Researcher: The target is a bacterial spore coat protein: MDKVKLIEPYISFDQVEDGLKDIFESGQFTRGRNVLKFSEDLKAYTSAKHAFLVTSATTALTMCLKALGIVEGDDVLVSDFSFPATANVVEDMGARPIFVDVQRDSFNMCPEDLKTKITDNIKALIFVDALGSPSGIEAVMDICRQHNIPVIEDAACAIGSSSNGIKTGAIADMTCFSFHPRKLLCTGEGGAILTNLDKYADFLESKLMHGAKGTRGLGMDFLTYGYNYRMSEIQALLGHTQLAELDNIVRDRQKMYEAYCEQLIPLGFKAQKINAFCEHNIQSAVFTLPEAFEQVQFAKYLGENGIEATLGTYCLSGTTYYKNKYDDVQPNAWWLESNTITLPCHNNVDVGIVCDVIISYLAILKTV

The starting minibinder is: SNFFMTVIRMLAKRVKNEKIFIKLVKLYIKFVQEAMKKGMTYDEAYEEAYKLLKEQVKKSGSPEFKNIF

A model of the two together, with the target as the first chain:
Amino acid sequence: MDKVKLIEPYISFDQVEDGLKDIFESGQFTRGRNVLKFSEDLKAYTSAKHAFLVTSATTALTMCLKALGIVEGDDVLVSDFSFPATANVVEDMGARPIFVDVQRDSFNMCPEDLKTKITDNIKALIFVDALGSPSGIEAVMDICRQHNIPVIEDAACAIGSSSNGIKTGAIADMTCFSFHPRKLLCTGEGGAILTNLDKYADFLESKLMHGAKGTRGLGMDFLTYGYNYRMSEIQALLGHTQLAELDNIVRDRQKMYEAYCEQLIPLGFKAQKINAFCEHNIQSAVFTLPEAFEQVQFAKYLGENGIEATLGTYCLSGTTYYKNKYDDVQPNAWWLESNTITLPCHNNVDVGIVCDVIISYLAILKTV
Amino acid sequence: SNFFMTVIRMLAKRVKNEKIFIKLVKLYIKFVQEAMKKGMTYDEAYEEAYKLLKEQVKKSGSPEFKNIF
């Protein structure tokens, strides 16, 4: 039996063939028309004032911390339910990640726990849009504003989502996207930084060009040091081609998630909760398991029946490295890591077949 | 819920054919959803759906459902 995968790419060679020919014929592989178009299309799509294309979400997050002037000894608040890059970029700066617990229903940062963790040494907050949902970001931003704490939105999973009519990219002080192969919009590897604030844009323009600003004689003038974290023309071609299709992809995924909900909620599964006036792109079709289900046994059963499945994401404070170093495991994120399941979601998934396998598992459940 | 799992365990004991078991559980959850649309709590819906499941199975007279209820 062919295995039903969690996700499949949404881009085809036919969509990019002519653009690839143009790149090769011109010889322009960097800083060309495709990078310009993708950045302009991202600004138009999100209504963000500025967009910068980078090599990954990890480099995007790193550049945001540098734009905030984060240094060794600073504390940075971080959503605890995420992929490790969110905390790792803070650790790499010599700063300390301060793990903020999440809500069990939304999977996003809990504003009540946040309030207990604000100190004078907090210099930034990274809000993770868990599994693609920005739900709850405004409450966190309101708290942070009261304390003059800038907010980085880790939207690695959340392109195409929105909250209160505002697309991710234009909500927080700075927003980071990922274009990794497992994302709805993929450039092989890639990322973006979006912001409405000129001061961050001015910093990023220079830093992403080795620190260049202006001219000296026939060359560039390097007013600071910086980096080459630039996206290539090939990657940007893939990016803007897929961005044109993104809303259709999101709508199809939302319909598939609804189809899962119709069959799974009566069985005791719980959907990821979103606030009113939020749109969730469904980057991951994640459910909280019924009490009778054990995650590892259930995922194994699905795999043996041809259905790829995995956890929702990770409790960062509970990883071996961070638990040993900081000893500050967050209980809701810890519970969620062991009590969520990601199910297949893409155009070749038959939700009915996946749900039939899930229902067959009910017959073999043992009395707890 | 205890009631939901009690129904599932009873069906699993009485129905050994996997396809028939899946068909009955799908019918059960369809009735759960219909009860929820009428404003019932999940606990109320699971009980109402079980009554409707028994009625539907008996009314159908289908040999695949023989001796379940």
């Amino acid at each position: 039996m062919d295995k039903v995968k969690l996700i499949e790419p949404y881009i085809s060679f036919d969509q990019v063939e002519d653009g690839l020919k143009d790149i090769f014929e011109s010889g322009q592989f960097t800083r060309g028309r495709n990078v310009l178009k993708f950045s302009e299309d991202l600004k138009a799509y999100t209504s963000a004032k500025h967009a910068f294309l980078v090599t990954s979400a990890t480099t995007a997050l790193t550049m945001c911390l540098k734009a905030l002037g984060i240094v060794e000894g600073d504390d940075v608040l971080v959503s605890d339910f995420s992929f490790p890059a969110t905390a790792n970029v803070v650790e790499d700066m010599g700063a300390r990640p301060i793990f903020v617990d999440v809500q069990r229903d939304s999977f996003n940062m809990c504003p009540e726990d946040l309030k207990t963790k604000i100190t004078d040494n907090i210099k930034a907050l990274i809000f993770v849009d868990a599994l693609g949902s920005p739900s709850g970001i405004e409450a966190v931003m309101d708290i942070c504003r009261q304390h003059n704490i800038p907010v980085i939105e880790d939207a690695a999973c959340a392109i195409g989502s929105s909250s209160n009519g505002i697309k991710t990219g234009a909500i927080a002080d700075m927003t980071c996207f990922s274009f990794h192969p497992r994302k709805l919009l993929c450039t092989g590897e890639g990322g973006a930084i979006l912001t409405n604030l000129d001061k961050y844009a001015d910093f990023l323009e220079s830093k992403l060009m080795h620190g260049a600003k202006g001219t000296r004689g026939l060359g560039m003038d390097f007013l600071t040091y910086g980096y080459n974290y630039r996206m290539s023309e090939i990657q940007a071609l893939l990016g803007h081609t897929q961005l044109a299709e993104l809303d259709n992809i999101v709508r199809d995924r939302q319909k598939m998630y609804e189809a899962y909900c119709e069959q799974l909620i009566p069985l005791g599964f719980k959907a990821q909760k979103i606030n009113a006036f939020c749109e969730h792109n469904i980057q991951s079709a994640v459910f909280t398991l019924p009490e009778a289900f054990e995650q590892v046994q259930f995922a194994k059963y699905l795999g043996e029946n041809g259905i790829e499945a995995t956890l929702g994401t990770y409790c960062l404070s509970g990883t071996t490295y961070y638990k040993n170093k900081y000893d500050d495991v967050q209980p809701n994120a810890w519970w969620l890591e062991s009590n969520t399941i990601t199910l297949p979601c893409h155009n070749n998934v038959d939700v009915g077949i996946v749900c039939d396998v899930i229902i067959s598992y009910l017959a073999i459940l043992k009395t707890v | 819920s205890n009631f939901f799992m009690t129904v599932i365990r009873m069906l699993a004991k009485r129905v050994k054919n996997e396809k028939i078991f899946i068909k009955l559980v799908k019918l059960y959850i369809k009735f759960v959803q219909e009860a929820m649309k009428k404003g019932m709590t999940y606990d109320e819906a699971y009980e109402e759906a079980y009554k409707l499941l028994k009625e539907q199975v008996k009314k159908s007279g289908s040999p695949e459902f023989k001796n379940i209820f």

Modeller: Nothing here is measured in a lab; the structures and the effect of every substitution are computed predictions.

Researcher: What does R9E+Q33E do to the binder?

Modeller: It is predicted to be very damaging. Binder Arg9 only grazes the target's Thr367, and Glu9 finds no lasting partner. Binder Gln33 hydrogen-bonds to the backbone of target Glu262 and rests against Pro266, while Glu33 hardly reaches Glu262. Losing a hydrogen-bond donor and placing one acid near another may hurt, but neither substitution is isolated.

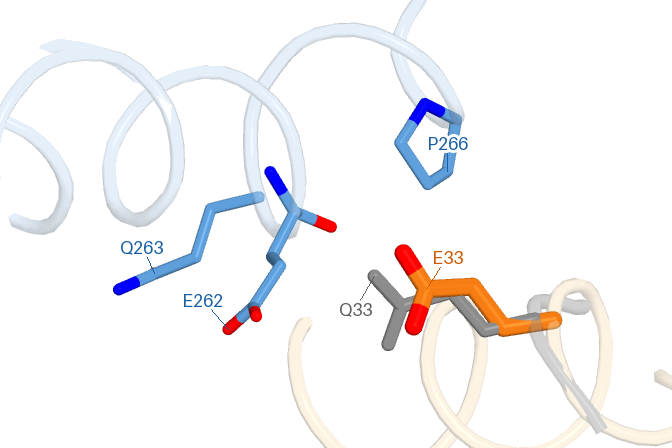
Q33E near target Glu262, Gln263 and Pro266, with the old side chain gray, the new one orange and target residues blue. The close-ups each come from a single predicted structure, whose polar contacts are dashed; the description keeps to bonds found in a majority of the models.

Researcher: And F21N+I22S, in the binder's second helix?

Modeller: The modelled interaction gets much weaker. Phe21 covers the target's Ile359, Leu362 and Ala363, and Ile22 meets Asp356, Ile359 and Ser360. With two small polar side chains there, the binder cannot be placed reliably, probably because this largely greasy target helix needs hydrophobic cover.

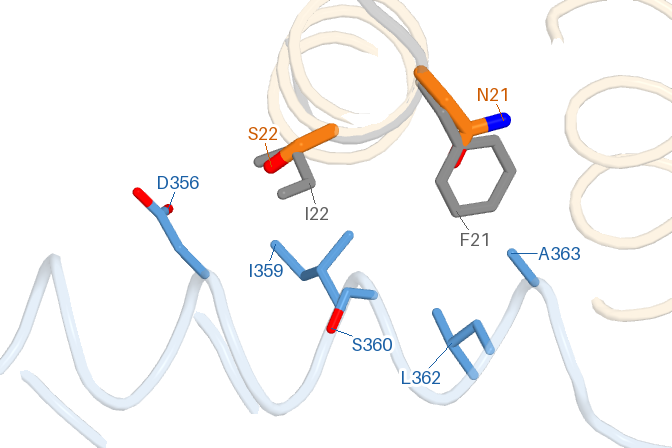
F21N+I22S overlaid on the earlier pose, with target Asp356, Ile359, Ser360, Leu362 and Ala363.

Researcher: How about K26R+Y42S?

Modeller: That pair is predicted to be damaging. Binder Arg26 keeps Lys26's salt bridge to target Asp356 and its contact with Ile359, adding hydrogen bonds to Gln263 and the Gly352 backbone. Ser42, however, loses Tyr42's contact with target Ile265. That loss may outweigh the new bonds, or arginine may itself fit less well.

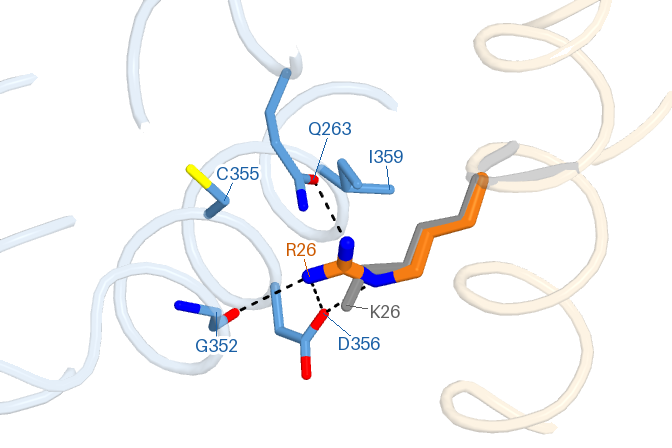
K26R with target Gln263, Gly352, Asp356 and Ile359.

Researcher: What happens with R9N+F21Y?

Modeller: The modelled interaction weakens. Binder Asn9 touches target Lys366. Tyr21 hydrogen-bonds to the backbone of target Ile359 and Ala363 but lacks Phe21's contact with Leu362, and binder Glu18 trades packing against target Ser360 for a hydrogen bond. A hydroxyl may suit this nonpolar patch poorly, though Asn9 could also contribute.

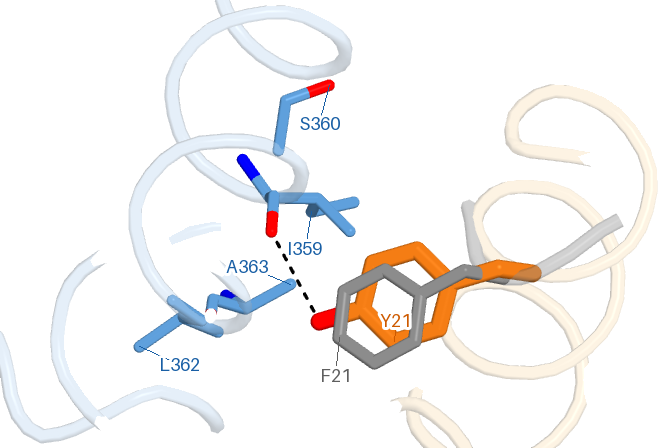
F21Y beside target Ile359, Ser360, Leu362 and Ala363.

Researcher: And F21L alone?

Modeller: It is predicted to be severely damaging. Phe21's contacts with target Ile359, Leu362 and Ala363 give way to an uncertain binding position. Leucine is still hydrophobic, so the ring's size and flat shape seem to matter too.

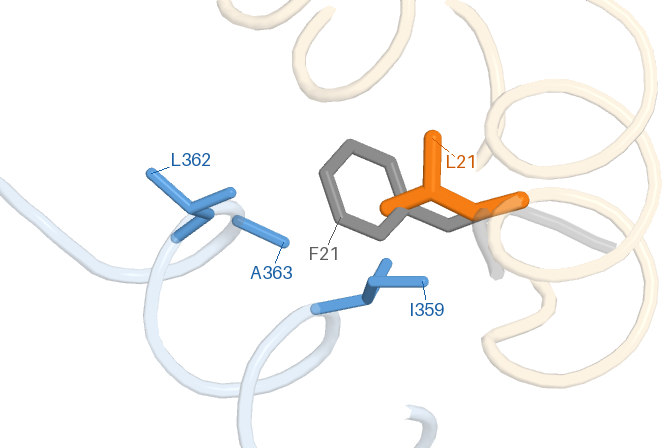
F21L with target Ile359, Leu362 and Ala363.

Researcher: What about F4L, in the first helix?

Modeller: This is predicted to be advantageous, and it becomes the running best. Binder Leu4 lies against Leu267 in a target loop, just as Phe4 does. The contacts don't explain the gain, though a smaller hydrophobic side chain may sit more comfortably there.

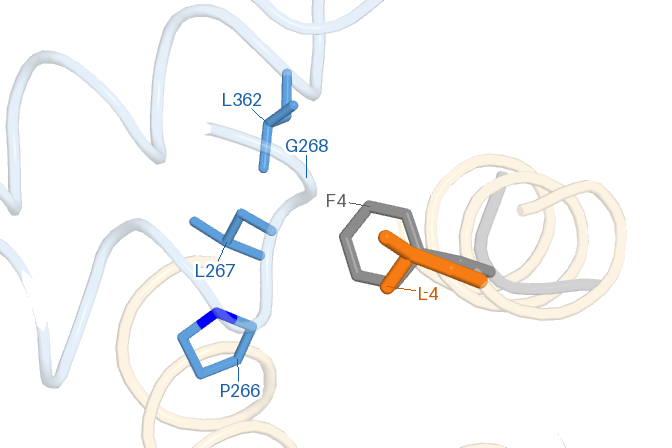
F4L near target Pro266, Leu267, Gly268 and Leu362.

Researcher: With Leu4 in place, what does I8Y do?

Modeller: The modelled interaction becomes far weaker. Binder Tyr8 keeps Ile8's contact with target Leu362, reaches Leu267 and hydrogen-bonds to the Pro266 backbone. Binder Met5 and Tyr42 also gain contacts. But Leu4 loses target Leu267, Gln33 loses Pro266, and binder Tyr46 loses its own bond to the Pro266 backbone. The bulky ring appears to displace its neighbours from that loop.

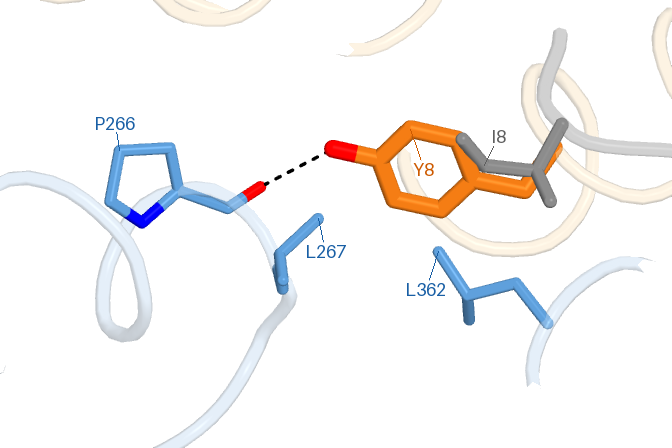
I8Y against target Pro266, Leu267 and Leu362.

Researcher: How does A12V+F21L fare?

Modeller: It is predicted to be highly damaging. Binder Val12 adds target Leu362 to Ala12's contact with Ala363, but Leu21 holds only Ala363. Despite some gains elsewhere, binder Tyr46 again loses its hydrogen bond. Given the earlier F21L round, the likely reading is that valine cannot make up for the missing ring.

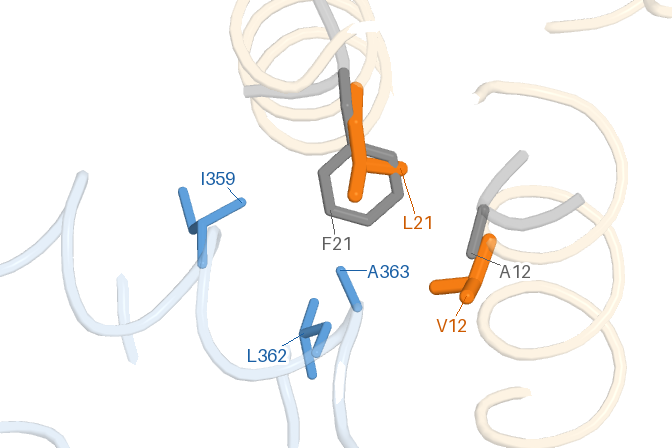
A12V+F21L with target Ile359, Leu362 and Ala363.

Researcher: And M5W+I22Y?

Modeller: The modelled interaction is greatly weakened. Binder Met5 just brushes target Ala292 and Leu365, whereas Trp5 spreads over Pro290, Ala292, Phe293 and Leu362. Tyr22 keeps Ile22's contacts with target Asp356 and Ile359 and adds a hydrogen bond to Asp356. Yet binder Phe21 loses Ile359 and Glu18 loses Ser360, so either large ring might be nudging the second helix out of place.

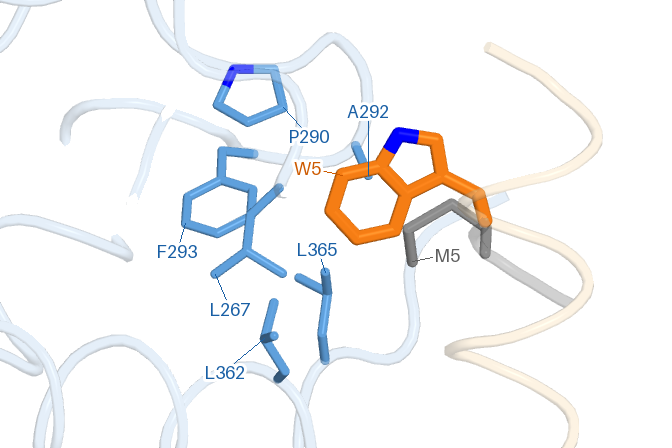
M5W among target Pro290, Ala292, Phe293, Leu362 and Leu365.

Researcher: What does K26L do?

Modeller: The prediction is that it is very damaging. Binder Leu26 still touches target Ile359 but cannot form Lys26's salt bridge with Asp356. New contacts from binder Met5, Arg9 and Tyr42 apparently don't compensate.

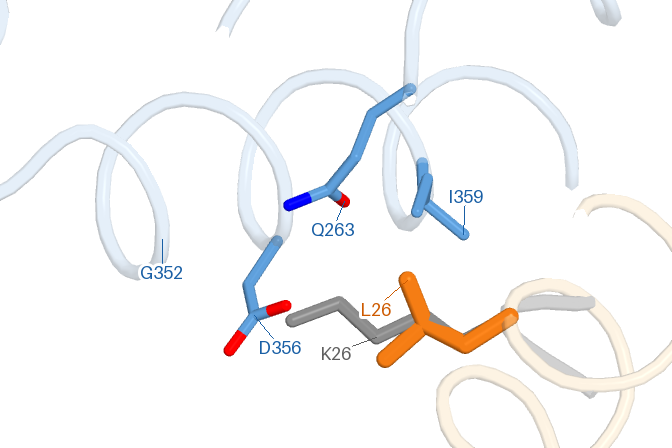
K26L near target Gln263, Gly352, Asp356 and Ile359.

Researcher: And a polar residue there, K26N?

Modeller: Here too the modelled interaction gets much weaker, and no dependable binding arrangement emerges. Asparagine is short and neutral, so it probably replaces neither lysine's charge at target Asp356 nor its carbon chain along Ile359.

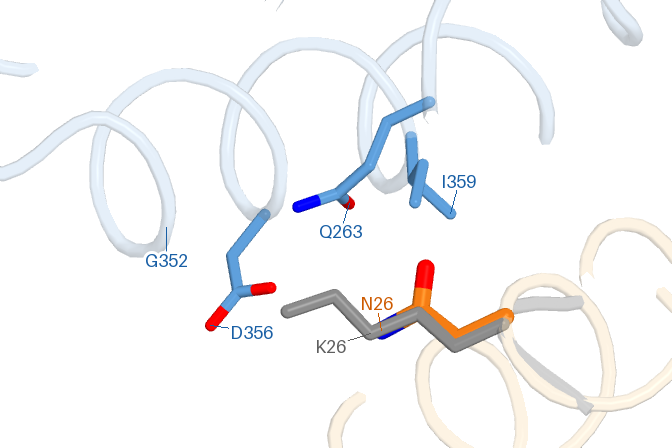
K26N superimposed on the earlier pose, with target Gln263, Gly352, Asp356 and Ile359.

Researcher: What about I29Q?

Modeller: It is predicted to be strongly damaging. Binder Gln29 keeps Ile29's contacts with target Gln263, Pro266 and Leu267, and adds a hydrogen bond to the Gln263 backbone. The contacts alone don't account for the drop. Perhaps burying an amide beside proline and leucine costs more than one bond repays.

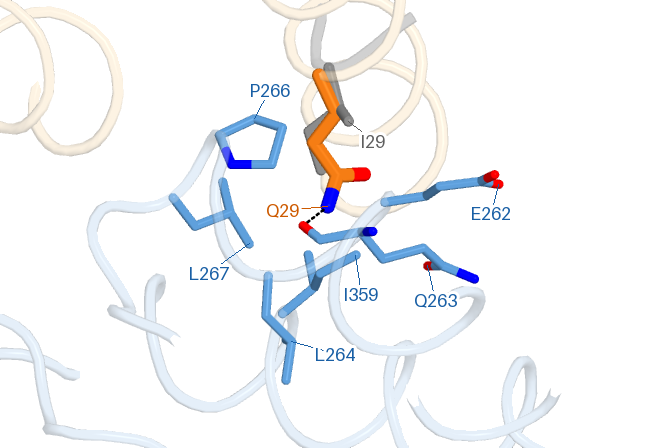
I29Q with target Gln263, Pro266 and Leu267.

Researcher: How does K26M compare with the running best?

Modeller: The modelled interaction is far weaker. Binder Met26 only skims target Gln263, Asp356 and Ile359, and the salt bridge is gone. Binder Glu18 and Tyr46 lose their holds on Ser360 and Pro266, while Met5 gains Leu365. Methionine is nearly as long as lysine, which points to the charge as the missing feature.

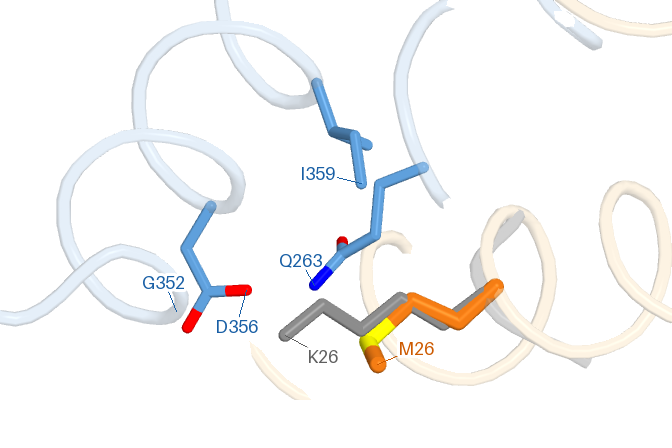
K26M beside target Gln263, Gly352, Asp356 and Ile359.

Researcher: And I29V+Q33N?

Modeller: The modelled interaction gets stronger, so both substitutions join Leu4 in the running best. Binder Val29 keeps Ile29's contacts with target Gln263, Pro266 and Leu267. Asn33 preserves Gln33's hydrogen bond to the Glu262 backbone but no longer touches Pro266. Shorter side chains of the same chemistry may let the helix settle better, though the contacts show no clear cause and neither substitution can be credited alone.

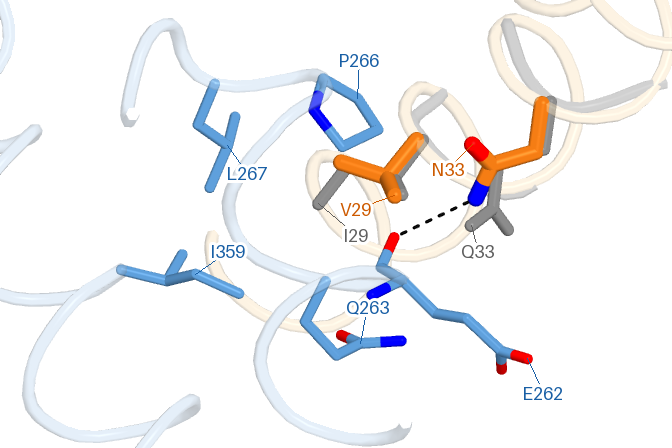
I29V+Q33N with target Glu262, Gln263, Pro266 and Leu267.

Researcher: Which design is best overall?

Modeller: The one carrying F4L+I29V+Q33N, whose confidently modelled interaction is predicted to be much stronger than the starting design's. Its sequence is: SNFLMTVIRMLAKRVKNEKIFIKLVKLYVKFVNEAMKKGMTYDEAYEEAYKLLKEQVKKSGSPEFKNIF

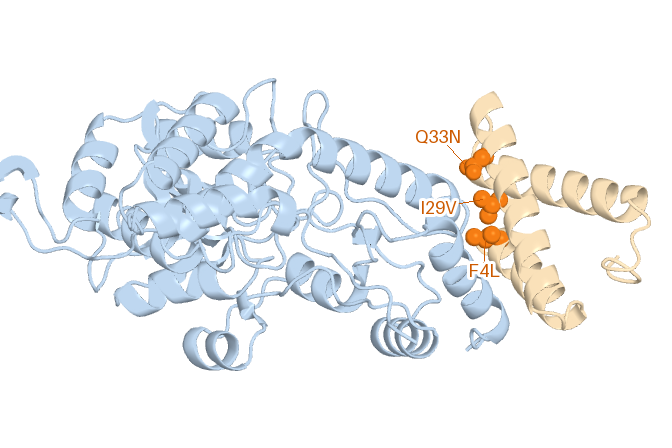
The final complex, with the target pale blue, the binder pale orange and side chains that differ from the start as orange spheres.

Researcher: So what does this target want from a binder?

Modeller: The predictions favor hydrophobic cover on two neighbouring surfaces. On the target helix bearing Ile359, Leu362 and Ala363, that means binder Phe21, supported by Ile8, Ala12, Ile22 and Val25. On the target's Pro266 and Leu267 loop, it means modest aliphatic side chains: Leu4, Val29 and Val32.

They also favor a few polar anchors: a positive charge at binder position 26, best supported for lysine, facing target Asp356; a neutral amide at 33 for the Glu262 backbone; and Tyr46 for the Pro266 backbone.

They argue against shrinking binder Phe21, removing the charge at 26, or putting tyrosine at 8 or glutamine at 29. Large rings at 5 and 22, and glutamates at 9 and 33, are disfavored too, though only as pairs. Extra hydrogen bonds repeatedly accompany weaker predicted binding, so preserving the hydrophobic fit and existing anchors looks more valuable than adding contacts.